Interviewer: A protein surface mixes oily patches with polar groups already well served by water. How can a nanobody cover the first while satisfying the second? Our target is a bacterial glutathione S-transferase domain-containing protein.

Target sequence: MSTPTTIYHVCRRTEWQYAQTTGVYRGSSQDEADGFIHFSGPAQVEASVAKHRAGQDGLLIIAADPQLLGDALKWEASRGGQLFPHLYAPLPLAAVKWVADLPLDPGGTHVFPAIED

Starting nanobody: DVQLVESGGGLVQPGGSLRLSCAASGFTFSNYSMGWFRQAPGKEREFIGAIGWPRDETYYAVSEKGRFTISRDNSKNTLYLQMNSLRPEDTAVYYCAASKIFIRNTSGDFYDYWGQGTLVTVSS

Designer: All structures and outcomes here are computed rather than measured, so real binding may differ.

Interviewer: The first trial changes binder Glu57 to Gln in the CDR2 loop, with Asn105 to Ser and Phe110 to Leu in CDR3. The start has no reliable pose to read contacts from. Do these edits improve complementarity?

Designer: Yes, predicted binding improves, and this becomes the parent sequence, our running best. Ser105 hydrogen-bonds to target Asp101. Leu110 lies against target Trp16, Gln17, Gln20 and Leu60, its backbone bonding to Gln20. Gln57 finds no steady partner. The CDR3 edits plausibly help seat the loop, though neither is isolated.

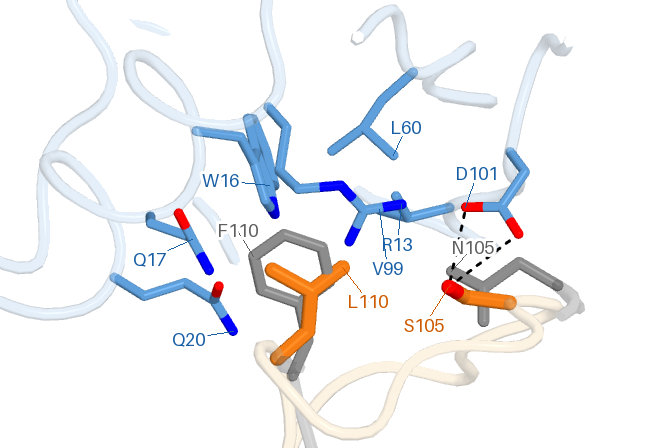
Phe110 to Leu and Asn105 to Ser near target Trp16, Leu60 and Asp101, with old side chains gray, new ones orange and target residues blue. The close-ups each come from a single predicted structure, whose polar contacts are dashed; the description keeps to bonds found in a majority of the models.

Interviewer: In CDR3, Ile101 and Phe102 both rest on target Trp98, and Phe102 pairs backbones with target Val99. Say whether Ile101 to Arg with Phe102 to Arg raises binding.

Designer: It doesn't; predicted binding falls sharply, and no dependable pose remains. Two charged side chains probably suit this oily patch poorly.

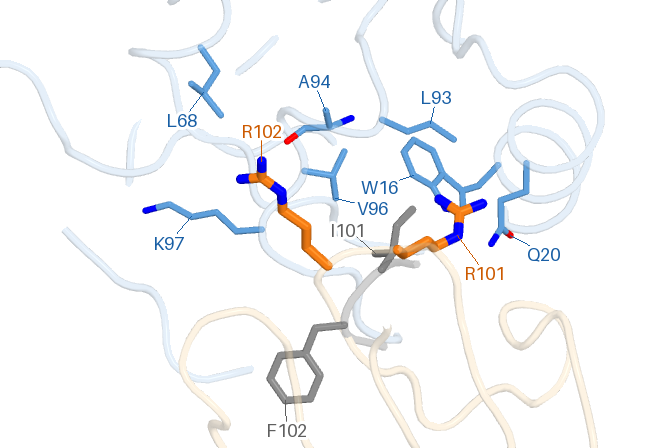
Ile101 to Arg and Phe102 to Arg, overlaid on the parent's pose, near target Trp16, Leu93 and Val96.

Interviewer: Further along CDR3, Thr106 hydrogen-bonds to target Asp101, and Asp109 touches target Gln17. Are Thr106 to His and Asp109 to His likely to make the binder stickier?

Designer: No, it is predicted to be far less sticky, with no clear placement. The rings may fit poorly where smaller polar groups sit.

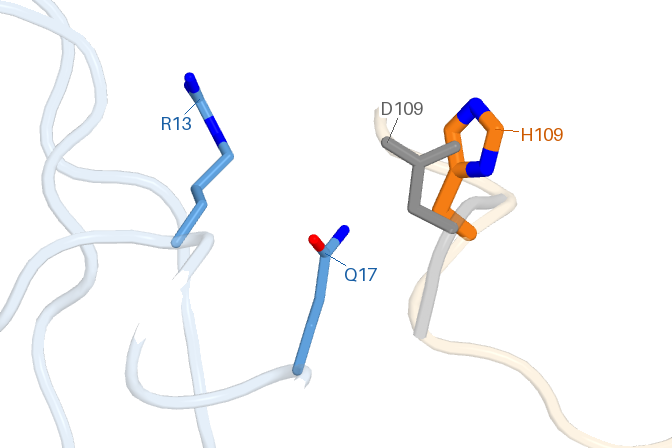
Asp109 to His near target Arg13 and Gln17.

Interviewer: Consider Phe102 to Tyr, Ile103 to Glu and Asp109 to Glu. The originals respectively rest on target Trp98, graze Val99 and touch Gln17. Is this tolerated without loss of affinity?

Designer: No, much of the predicted affinity is lost, and the pose becomes uncertain. Burying added polar groups could be costly, but no single edit can be blamed.

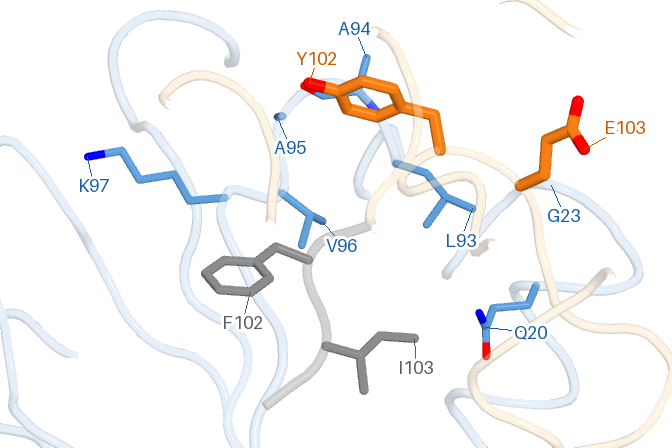
Phe102 to Tyr and Ile103 to Glu, overlaid on the parent's pose, near target Leu93, Val96 and Lys97.

Interviewer: Binder Arg104 lies on target Trp98 and Ala100, pairing backbones with Val99 and Asp101. Ser105 bonds to target Asp101, and Ser107 brushes target Arg13. Do Arg104 to Leu, Ser105 to His and Ser107 to Arg cost us anything?

Designer: Yes, modelled binding drops steeply, leaving no trustworthy pose. The edits may disturb bonding along the target's strand or bring like charges together at its Arg13.

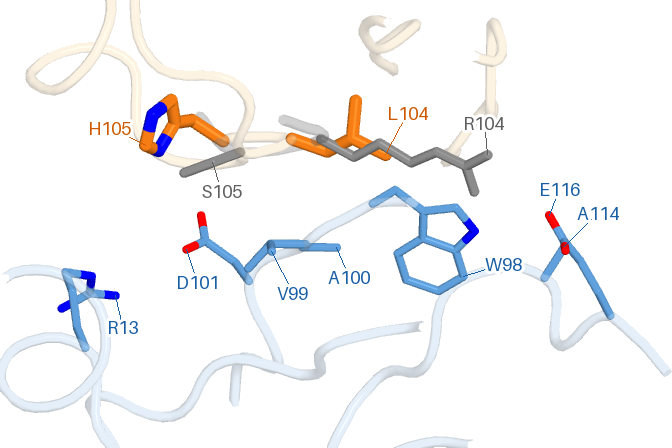
Arg104 to Leu and Ser105 to His near target Trp98, Ala100 and Asp101.

Interviewer: Take Arg104 to Lys, on that strand, with Leu110 to Ser, against the target's helix and Leu60. By your best estimate, does this strengthen, weaken or preserve binding?

Designer: It greatly weakens it, by this prediction, and the pose is unresolved. Keeping the positive charge is not enough in this pair. Losing leucine's oily bulk, arginine's shape or both may matter.

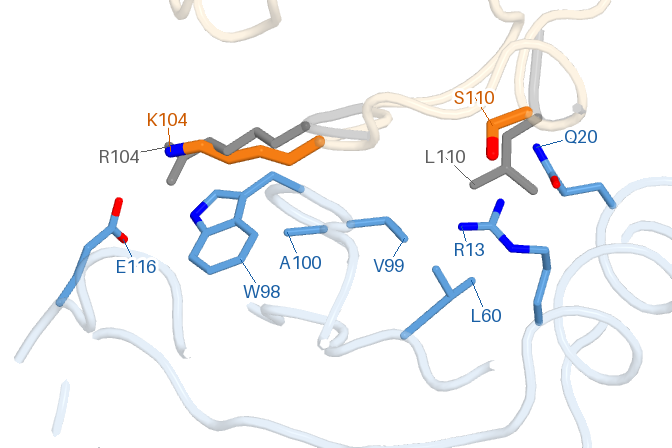
Arg104 to Lys and Leu110 to Ser, overlaid on the parent's pose, near target Gln20, Leu60 and Trp98.

Interviewer: Pro54 in CDR2 has no stable contact, while binder Ile101 rests on target Trp98. Do Pro54 to Ser and Ile101 to Val improve complementarity?

Designer: Yes, predicted binding improves greatly, and both enter the parent sequence. Val101 nestles among target Trp16, Leu93 and Val96, and binder Lys100 now reaches Leu93. Ser54 has no steady partner, and binder Arg104 and Thr106 lose their hydrogen bonds to target Asp101. Better hydrophobic seating may outweigh those bonds, though removing proline could also help.

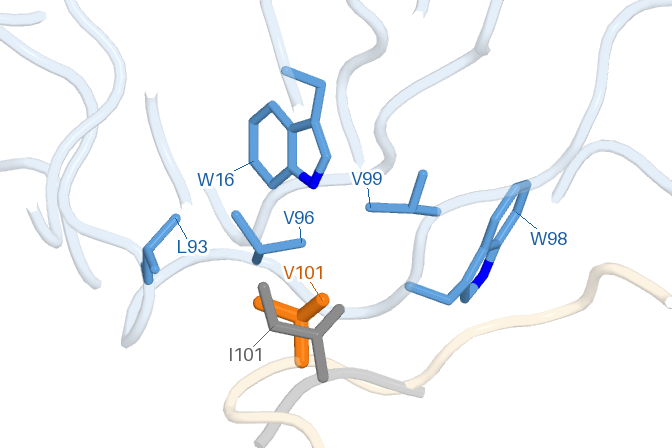
Ile101 to Val near target Trp16, Leu93 and Val96.

Interviewer: Asp112 in CDR3 only skims target Gln20. Say whether Asp112 to Thr raises binding.

Designer: It does in the prediction, and the edit is kept. Threonine skims Gln20 too, so the contacts don't explain the gain.

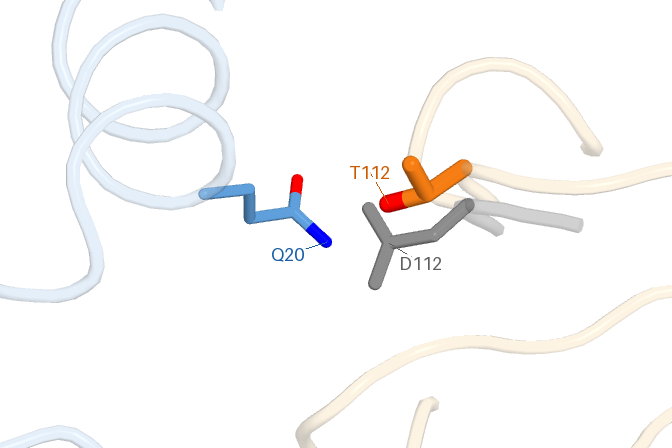
Asp112 to Thr near target Gln20.

Interviewer: Binder Leu110 now touches target Gln17 and Leu60, its backbone bonding to Gln20. Is Leu110 to Phe likely to make the binder stickier?

Designer: No, it is expected to be less sticky. The ring meets target Arg13, Trp16 and Leu60, and the backbone bond survives. However, binder Asp109 loses its salt bridge to Arg13 and a hydrogen bond to Gln17, suggesting that the extra bulk disturbs its neighbor.

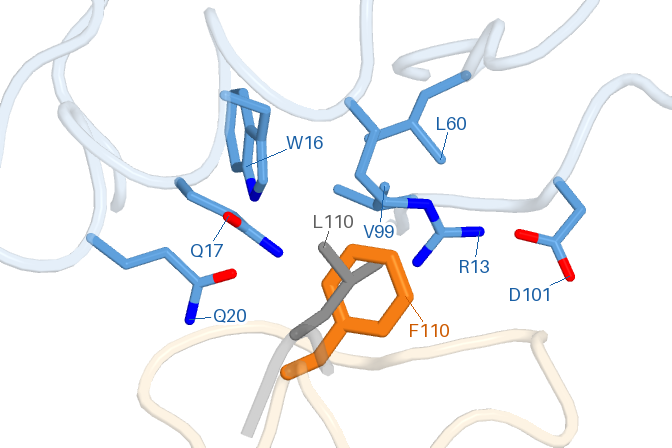
Leu110 to Phe near target Arg13, Trp16, Gln17 and Leu60.

Interviewer: Trp53 in CDR2 just grazes target Val96. Is Trp53 to Gly tolerated without loss of affinity?

Designer: Yes, predicted affinity even improves, so it joins the parent sequence. Gly53 makes no lasting contact. The loop may settle more easily without the large ring, but the contacts don't establish that.

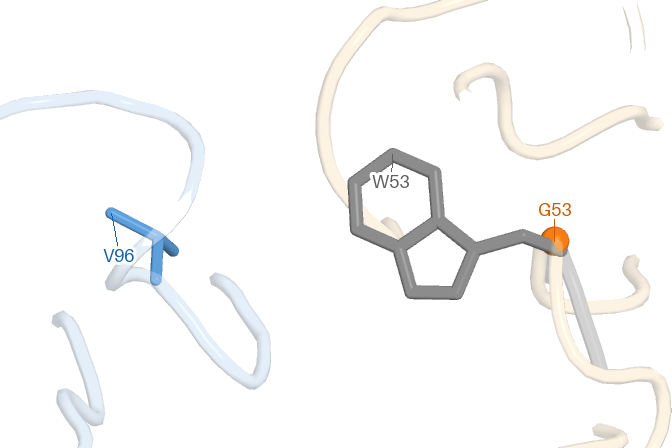
Trp53 to Gly near target Val96.

Interviewer: Binder Ser107 lightly brushes target Arg13. Does Ser107 to Glu cost us anything?

Designer: No cost; modelled binding roughly holds. Glutamate lies against Arg13 without a salt bridge, perhaps explaining why opposite charges bring no clear gain. Serine stays.

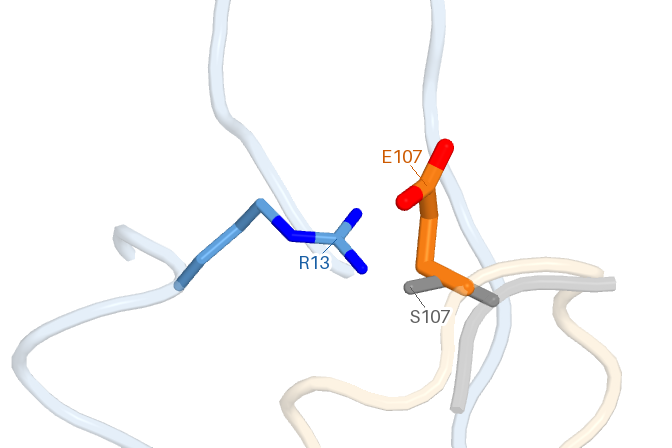
Ser107 to Glu near target Arg13.

Interviewer: Binder Asp109 has that salt bridge to target Arg13 and hydrogen bonds to Gln17. Would you estimate that Asp109 to Tyr strengthens, weakens or preserves binding?

Designer: It roughly preserves it, by this prediction. Tyrosine leans on target Arg13 and hydrogen-bonds to it and target Asp101. Binder Arg104 trades contact with target Ala100 for a salt bridge to Glu116, binder Ser105 gains packing, and binder Leu110 leaves target Gln17. Gains and losses seem to cancel, and aspartate stays.

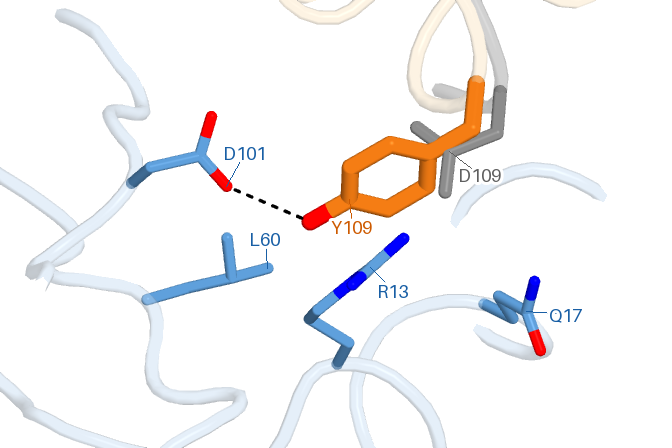
Asp109 to Tyr near target Arg13, Gln17 and Asp101.

Interviewer: Binder Ser54 has no steady partner, and Lys100 in CDR3 rests on target Leu93. Do Ser54 to Pro and Lys100 to Leu improve complementarity?

Designer: No, predicted binding worsens. Leucine still meets Leu93 and proline finds no partner, so contacts offer no explanation. Proline is on the poorer side of both comparisons at position 54, which might reflect loop stiffness, but it never changes alone.

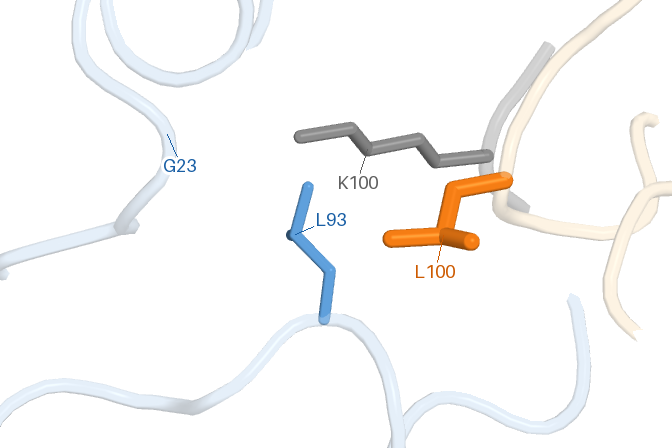
Lys100 to Leu near target Gly23 and Leu93.

Interviewer: Binder Ile103 grazes target Val99, Arg104 lies along target Trp98 through Ala100, and Thr106 now only skims target Asp101. Say whether Ile103 to Phe, Arg104 to Trp and Thr106 to Ile raise binding.

Designer: They don't; computed binding is far lower, with no credible pose. Three bulkier side chains may keep the loop from lying along the strand.

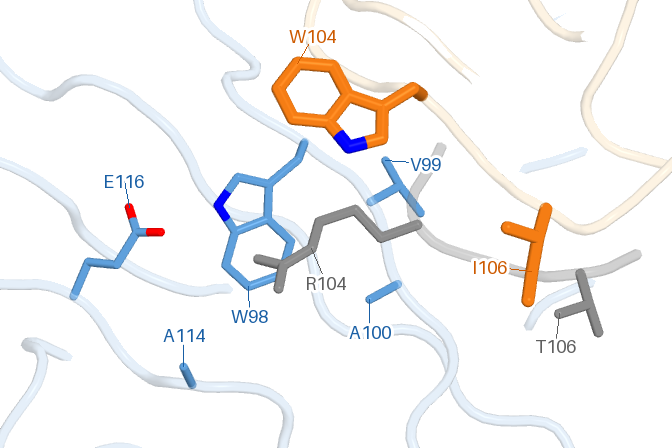
Arg104 to Trp and Thr106 to Ile, overlaid on the parent's pose, near target Trp98, Ala100 and Glu116.

Interviewer: Gln57 in CDR2 now hydrogen-bonds to the backbone of target Lys97. Is Gln57 to Asp likely to make the binder stickier?

Designer: No, predicted binding is about unchanged. Aspartate has no steady contact, suggesting that the bond contributes little. Glutamine stays.

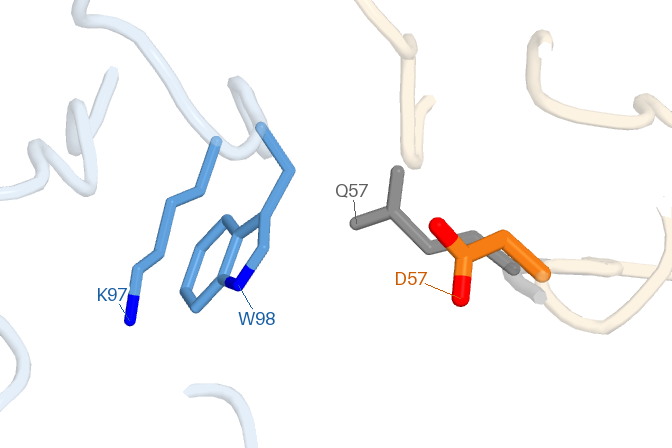
Gln57 to Asp near target Lys97 and Trp98.

Interviewer: Which design comes out best overall?

Designer: The one carrying Trp53 to Gly, Pro54 to Ser, Glu57 to Gln, Ile101 to Val, Asn105 to Ser, Phe110 to Leu and Asp112 to Thr. It is predicted to bind far better than the start, with a confidently modelled interface.

Final sequence: DVQLVESGGGLVQPGGSLRLSCAASGFTFSNYSMGWFRQAPGKEREFIGAIGGSRDQTYYAVSEKGRFTISRDNSKNTLYLQMNSLRPEDTAVYYCAASKVFIRSTSGDLYTYWGQGTLVTVSS

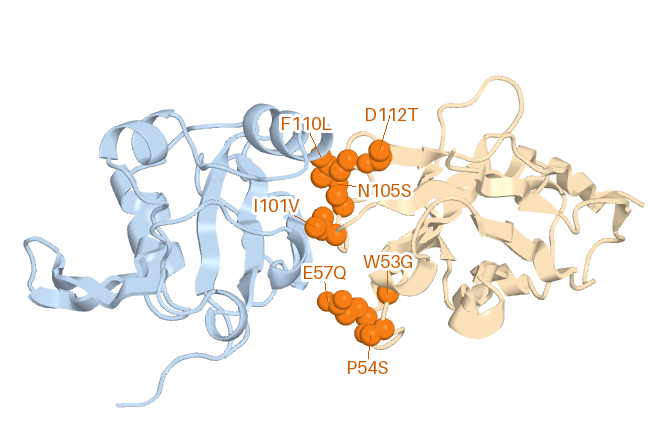
The final complex, with the target pale blue, the binder pale orange and side chains that differ from the start as orange spheres.

Interviewer: What does this target want from a binder?

Designer: The predictions favor an interface carried by CDR3. A compact, oily Val101 sits among target Trp16, Leu93 and Val96, with binder Lys100 alongside. Aromatic Phe102 and long Arg104 cover target Trp98 and pair backbones with Val99, while the binder's small, polar Ser105 bonds to target Asp101. At the target's helix, they favor a partner for Arg13 at binder position 109, either aspartate or tyrosine, and leucine over phenylalanine at 110. Glycine at 53 and threonine at 112 are preferred for reasons the contacts leave open.

They disfavor combinations that add charge at binder positions 101 to 103 or crowd 103 to 107 with larger side chains, although those warnings rest on grouped edits.